Side-chain swaps in a nanobody against an Ekhidna SiaC family protein

The target is the SiaC family regulatory phosphoprotein domain-containing protein from Ekhidna.

Target sequence, possibly a single domain: MSENEDVIPSVRFNPSTGLLKIEGRSAMRDVQDFYLPIIEQVKNTTVPTFIVEIKLEHFDTGTMKCLFLLMKELKEKQAMGAMIMVRWFSEAGDEDHRELGEDLESRSDLKFNYVSK

Starting nanobody, numbered sequentially along the chain: DVQLVESGGGLVQAGGSLRLSCAASGFTFSDDIMYWGRQAPGKGREWVSGINWNGDDIAYASSVKGRFTISRDNAKNTLYLQMNNLKPEDTALYYCVKVEITFDRETYETTVEYYWGQGTQVTVSS

Co-folded model of the target and the binder:
Amino acid sequence: MSENEDVIPSVRFNPSTGLLKIEGRSAMRDVQDFYLPIIEQVKNTTVPTFIVEIKLEHFDTGTMKCLFLLMKELKEKQAMGAMIMVRWFSEAGDEDHRELGEDLESRSDLKFNYVSK
Amino acid sequence: DVQLVESGGGLVQAGGSLRLSCAASGFTFSDDIMYWGRQAPGKGREWVSGINWNGDDIAYASSVKGRFTISRDNAKNTLYLQMNNLKPEDTALYYCVKVEITFDRETYETTVEYYWGQGTQVTVSS
């Protein structure tokens, strides 16, 4: 049986406050079509602080690549003087999921805060 | 209620200096990120500089870096902006801004709210 159905997370971005929430499950074939517009919104937003919450229970490799692209854009904002706060959510005791966040943090050269549920 | 009262604005010649102050009340000042924003005539609001609660993370817009210095005195609940080498393009209404980031550990909800003061006018003549 083919796994062809996309699972799309909830994404909410408030450009007036800089709060971006990505929540749920993320597994889709045309992943860039979903995430690149969000990244463009971030690119076009000028606020003193971005707060980005990653609450993904499940995500695929394509999503991880898009999250890295988002982190690169946030790093550009930091270089232009904004403060960046990234929160990575995982279930308590799910060390593999937390490690994925730590890998992304390391590659992005940003500082993450880790929240265990 | 959150209250932010700016002062120290005025008319100054290009190359001059001003020091802005923002007196804060109605919240626990030492827990918040504070910013200076500005709005020039006919233009949108832009941020200028920000400082976290203990002063170890400071941000500047590229247009003011090296000329402006943000600081805070948590004992006096006061935010400052020292502005040196002022240019005519620095002419604007300057706002003290509180960024309230609230994280509820029981619900895991984050809210972000901006509080703006009334502003203090800075006018730089050539």

All structures and outcomes here come from computational prediction, and none from measurement.

1. The mutant F103P with Y114I, both in CDR3, comes out behind the starting design in the prediction, so the start remains the baseline. Phe103 lies against target Arg87, Phe89 and Val115, whereas proline only grazes Arg87. Ile114 keeps the tyrosine's contact with target Pro48 but loses Thr17. New contacts outside CDR3 apparently fail to offset the lost aromatic packing.

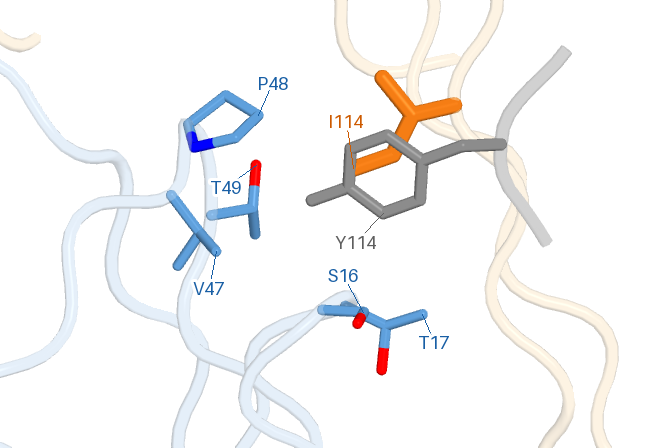
Y114I beside target Ser16, Thr17, Val47, Pro48 and Thr49, with the old side chain gray, the new one orange and target residues blue. Dashes in these pictures mark polar contacts in a single prediction; some don't hold up in repeat predictions, and the text doesn't count them.

2. Pairing G50W in CDR2 with Y114K comes out ahead and becomes the baseline. Gly50 hardly reaches target Met83, while tryptophan covers Pro48 and Met83 and hydrogen-bonds to the Gly81 backbone, plausibly filling vacant space. Lys114 gives up target Pro48, keeps Thr17 and adds a hydrogen bond to the Ser16 backbone. Either swap could supply the gain.

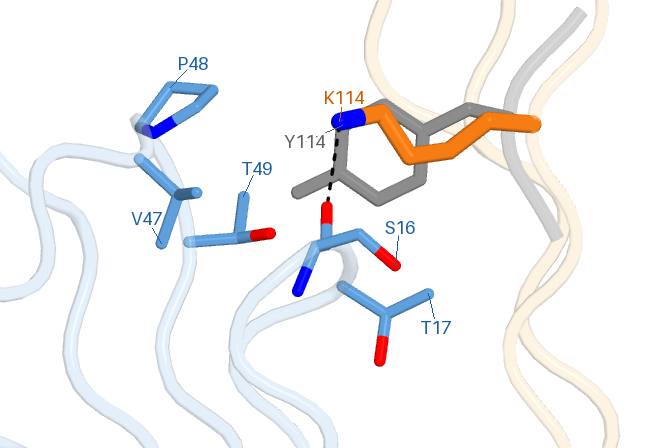
Y114K with target Ser16, Thr17, Val47, Pro48 and Thr49.

3. With Y108P and E109N in CDR3, the mutant falls far behind, and no reliable complex is predicted. In the baseline, Tyr108 rests on target Phe89, Val115 and Lys117 and hydrogen-bonds through its backbone to Lys55, while Glu109 forms a salt bridge with target Lys21. Proline restricts the backbone and asparagine removes the charge, so both may contribute.

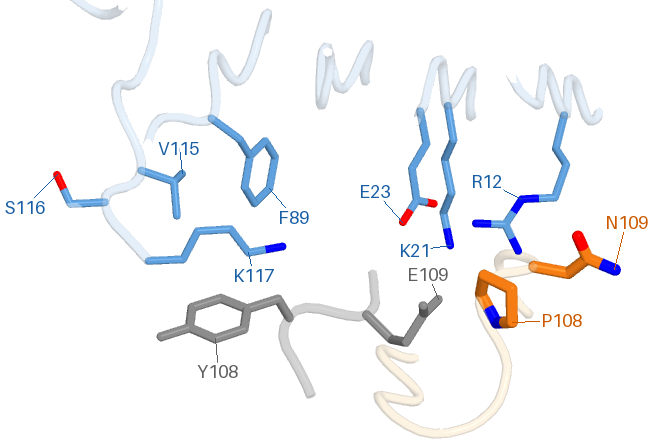
Y108P and E109N overlaid on the baseline pose, near target Lys21, Phe89, Val115 and Lys117.

4. W50L with F103Y also lands far behind, without a dependable placement on the target. Leucine cannot reproduce the tryptophan's side-chain hydrogen bond to target Gly81 and offers less surface to Pro48 and Met83. The hydroxyl added to binder Phe103, which rests on target Arg87, may also matter.

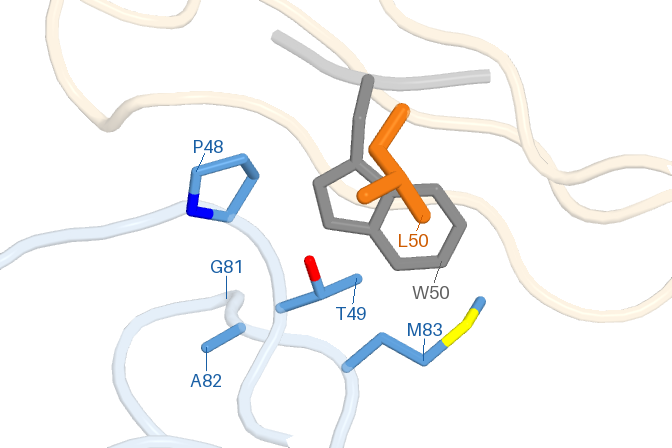
W50L with target Pro48, Thr49, Gly81, Ala82 and Met83.

5. The prediction puts W50G with Y108G far behind and leaves the binding mode uncertain. Both swaps strip away aromatic rings that lie against the target. Because the starting design docks with Gly50, lost packing or added flexibility at 108 probably contributes.

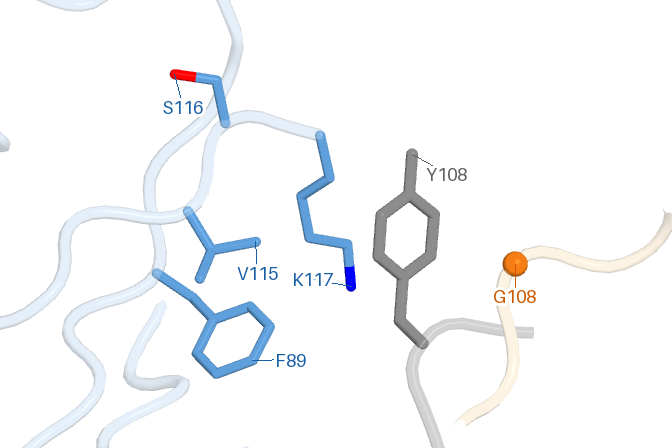
Y108G overlaid on the baseline pose, near target Phe89, Val115, Ser116 and Lys117.

6. The single CDR3 swap T110Y comes out far behind. Thr110 hydrogen-bonds through its backbone to target Lys21, and both touches and hydrogen-bonds to Glu53. The mutant yields no trustworthy structure, but tyrosine is probably too bulky for this close polar fit.

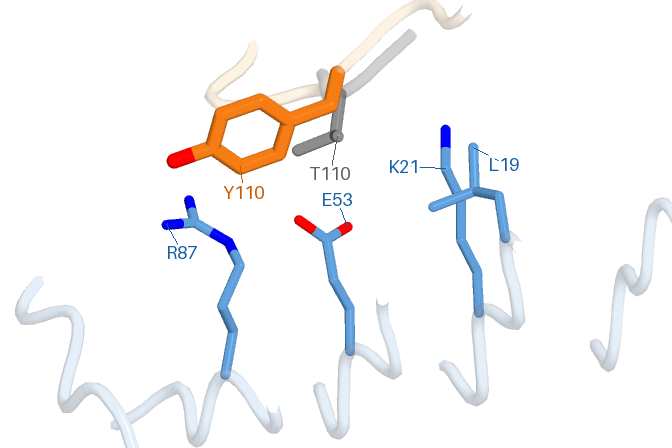
T110Y overlaid on the baseline pose, near target Leu19, Lys21, Glu53 and Arg87.

7. Y35R, in CDR1, leaves the mutant far behind and without a convincing docked position. Tyr35 lies against target Pro48. Aromatic rings pair well with proline, and a flexible, charged arginine is presumably a poor substitute on this nonpolar patch.

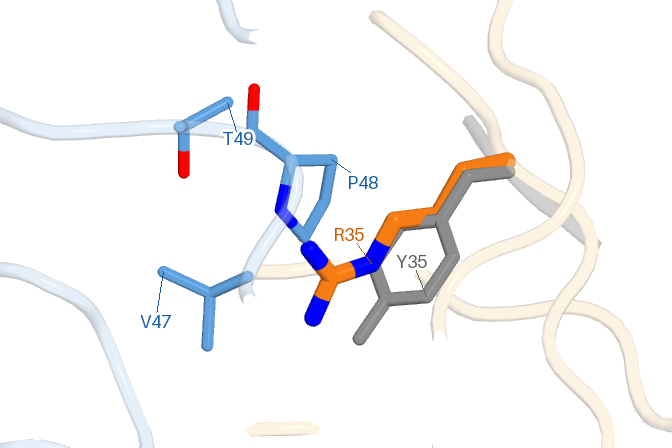
Y35R overlaid on the baseline pose, near target Val47, Pro48 and Thr49.

8. Y108D with K114N comes out ahead in the prediction, and both swaps join the baseline. Asp108 stays against target Phe89, gives up Lys55 and Val115, and forms a salt bridge with Lys117. Asn114 keeps the hydrogen bond to the target Ser16 backbone but loses Thr17. The new charge pair is a plausible cause, although neither swap is tested alone.

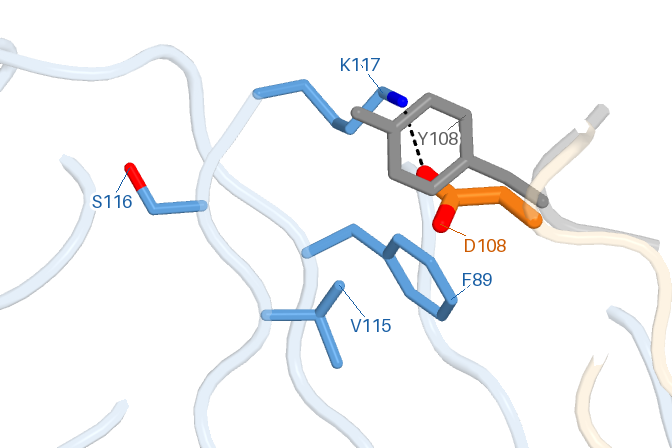
Y108D with target Phe89, Val115, Ser116 and Lys117.

9. Combining V99Q in CDR3 with N114Y puts the mutant far behind. Val99 only brushes target Thr49, whereas glutamine presses against it and forms a hydrogen bond. Tyr114 trades the bond to target Ser16 for packing against Thr17 and Pro48. The added contacts do not explain the drop, which may reflect that lost bond or the cost of burying a polar glutamine.

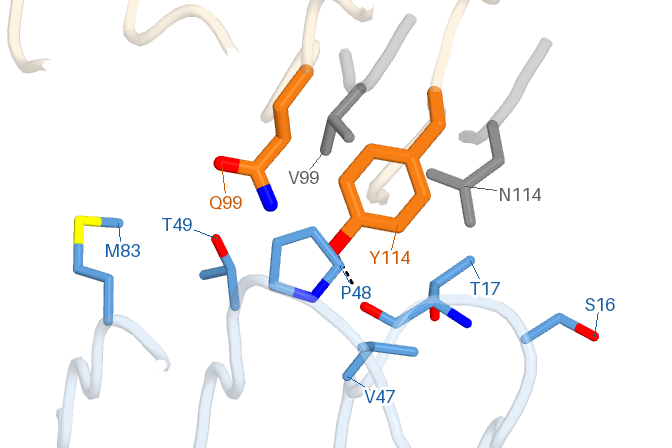
V99Q and N114Y with target Ser16, Thr17, Pro48 and Thr49.

10. W53D, in CDR2, comes out ahead and is carried into the baseline. Neither tryptophan nor aspartate makes a persistent contact with the target. The gain belongs to this swap alone, but the contacts do not account for it.

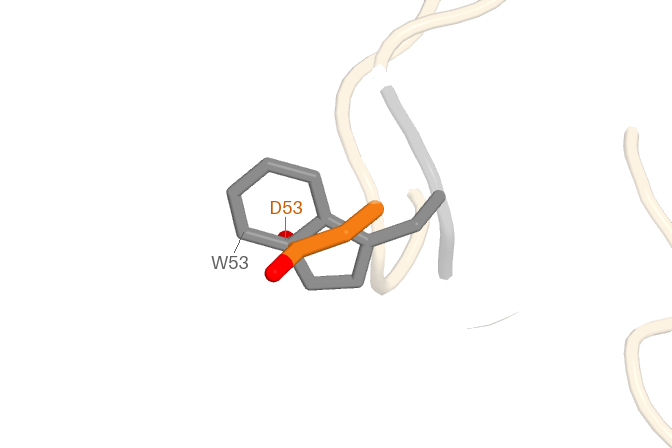
W53D, with no target residue near enough to draw.

11. Y35F finishes about level with the baseline and is not kept. Phenylalanine meets target Pro48 just as tyrosine does. Together with the arginine result, this suggests that the ring matters here and the hydroxyl is dispensable.

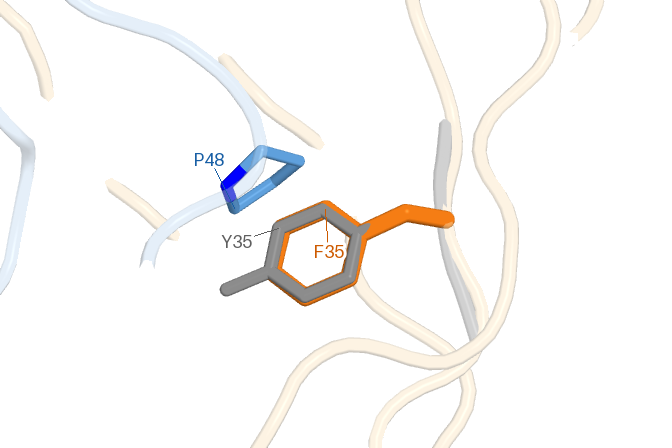
Y35F with target Pro48.

12. The CDR3 mutant E109P with T111L ends far behind in the prediction. Proline loses the salt bridge to target Lys21, and Leu111 loses the threonine's marginal contact with target Leu19. Elsewhere, binder Trp50 leaves target Pro48 and Gly81, and binder Ala59 also leaves Gly81. With new contacts at binder Tyr35 and Ser62, this suggests that the nanobody shifts as a whole.

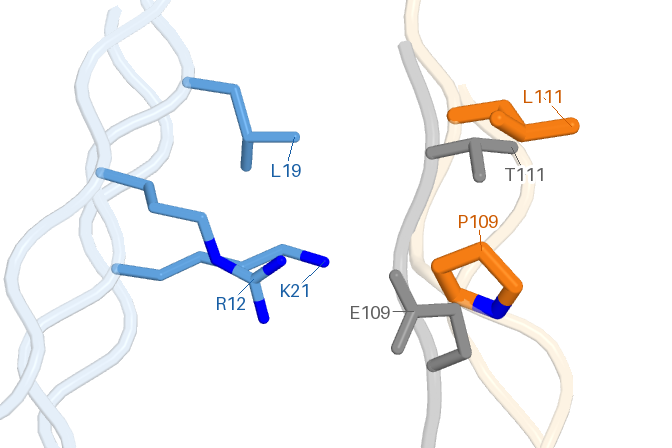
E109P and T111L with target Arg12, Leu19 and Lys21.

13. A59T in CDR2, together with the reversion D108Y, comes out far behind. Thr59 lacks the alanine's contact with target Gly81, and binder Trp50 loses its hold on target Pro48 and Gly81. Tyr108 recovers its earlier contacts at the expense of the salt bridge. Since earlier baselines accommodate Tyr108, the branched threonine may add to the loss by displacing CDR2.

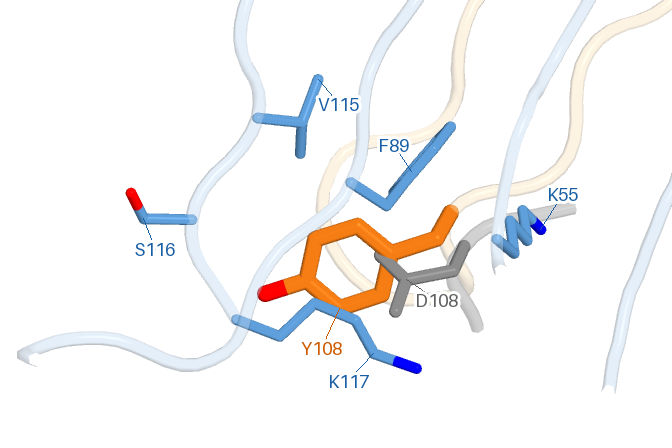
D108Y with target Lys55, Phe89, Val115 and Lys117.

14. F103L with D108S falls behind the baseline. Phe103 now spans target Met85 and Arg87, of which leucine retains only Arg87. Ser108 cannot form the salt bridge to target Lys117 and merely skims Glu53, Arg87 and Phe89. Reduced packing, lost charge or both could be responsible.

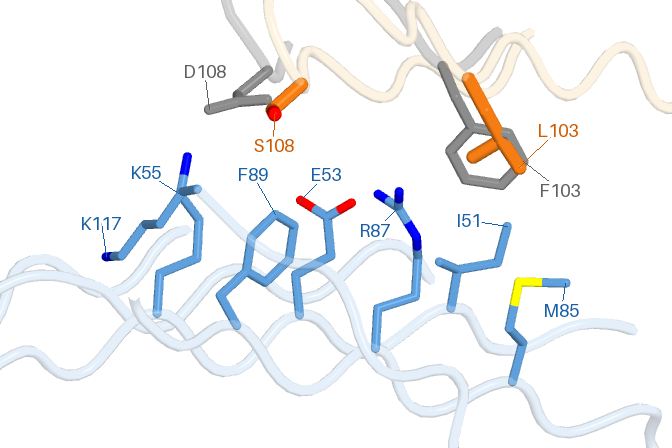
F103L and D108S with target Glu53, Met85, Arg87, Phe89 and Lys117.

15. The prediction places R105D with V112S, both in CDR3, behind. Position 105 has no lasting target contact with either residue, and Ser112 touches target Thr17 and Leu19 as valine does. The contacts thus give no clear reason, though a polar serine may suit the target leucine less well.

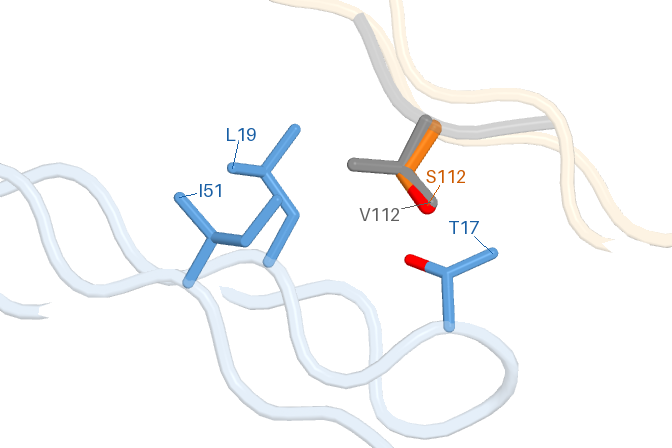
V112S with target Thr17, Leu19 and Ile51.

16. R105N alone comes out roughly even, and the baseline keeps Arg105. Neither side chain engages the target consistently, so the positive charge here appears unnecessary.

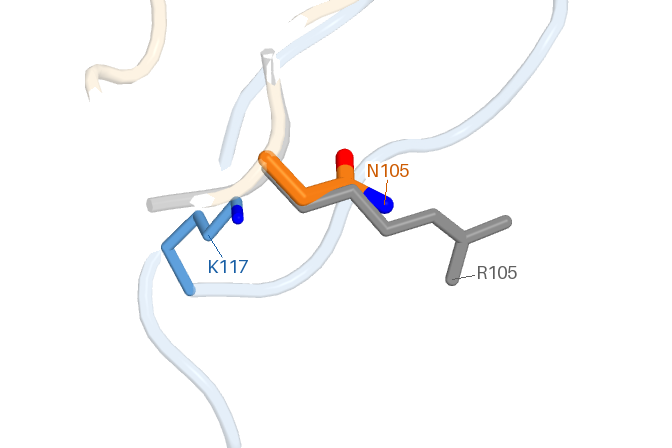
R105N with target Lys117.

17. With F103P and R105E, the mutant comes out behind. Proline loses the packing against target Met85 and Arg87, while Glu105, like arginine, makes no stable contact. Binder Asp108 gains contacts with target Arg87 and Val115, but binder Thr110 loses its packing against target Glu53, and binder Glu109 approaches the like-charged target Glu23. The missing ring and a rearranged loop are likely causes, although an acid at 105 may contribute.

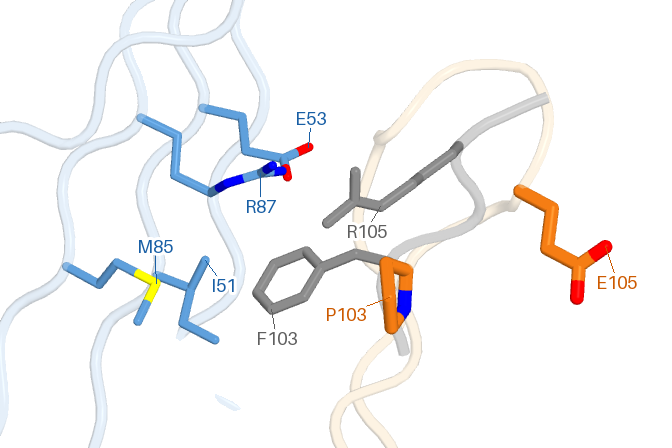
F103P and R105E with target Ile51, Glu53, Met85 and Arg87.

The best design is mutant 10, which carries G50W, W53D, Y108D and Y114N relative to the start. It comes out far ahead of the starting nanobody in the prediction, and its interface is modelled with confidence.

Final sequence: DVQLVESGGGLVQAGGSLRLSCAASGFTFSDDIMYWGRQAPGKGREWVSWINDNGDDIAYASSVKGRFTISRDNAKNTLYLQMNNLKPEDTALYYCVKVEITFDRETDETTVENYWGQGTQVTVSS

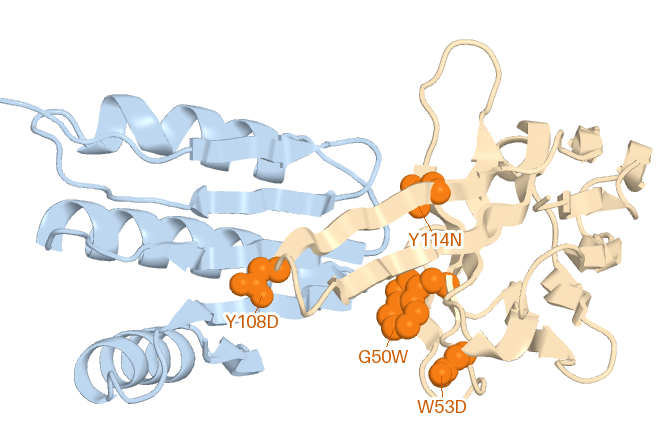
The final complex, with the target pale blue, the binder pale orange and side chains that differ from the start as orange spheres.

Against this target, the predictions favor aromatic side chains around target Pro48, Gly81 and Met83. The binder supplies tyrosine or phenylalanine at 35, framework Trp47 and Trp50, supported by Ile33 and a small Ala59. In CDR3, nonpolar Ile101 meets target Ile51, Phe103 covers target Met85 and Arg87, and Val112 lies on target Thr17 and Leu19.

The favored polar residues are acids at binder 108 and 109, facing target Lys117 and Lys21, a compact Thr110 against target Glu53, and a hydrogen-bond donor such as Asn114 for the target Ser16 backbone. Aspartate is preferred to tryptophan at binder 53, for reasons the contacts do not reveal.

The predictions most directly disfavor arginine at binder 35 and tyrosine at 110. On the less certain evidence of paired swaps, they also argue against proline at 103, 108 or 109, smaller residues at 50, 103 or 112, threonine at 59 and glutamine at 99.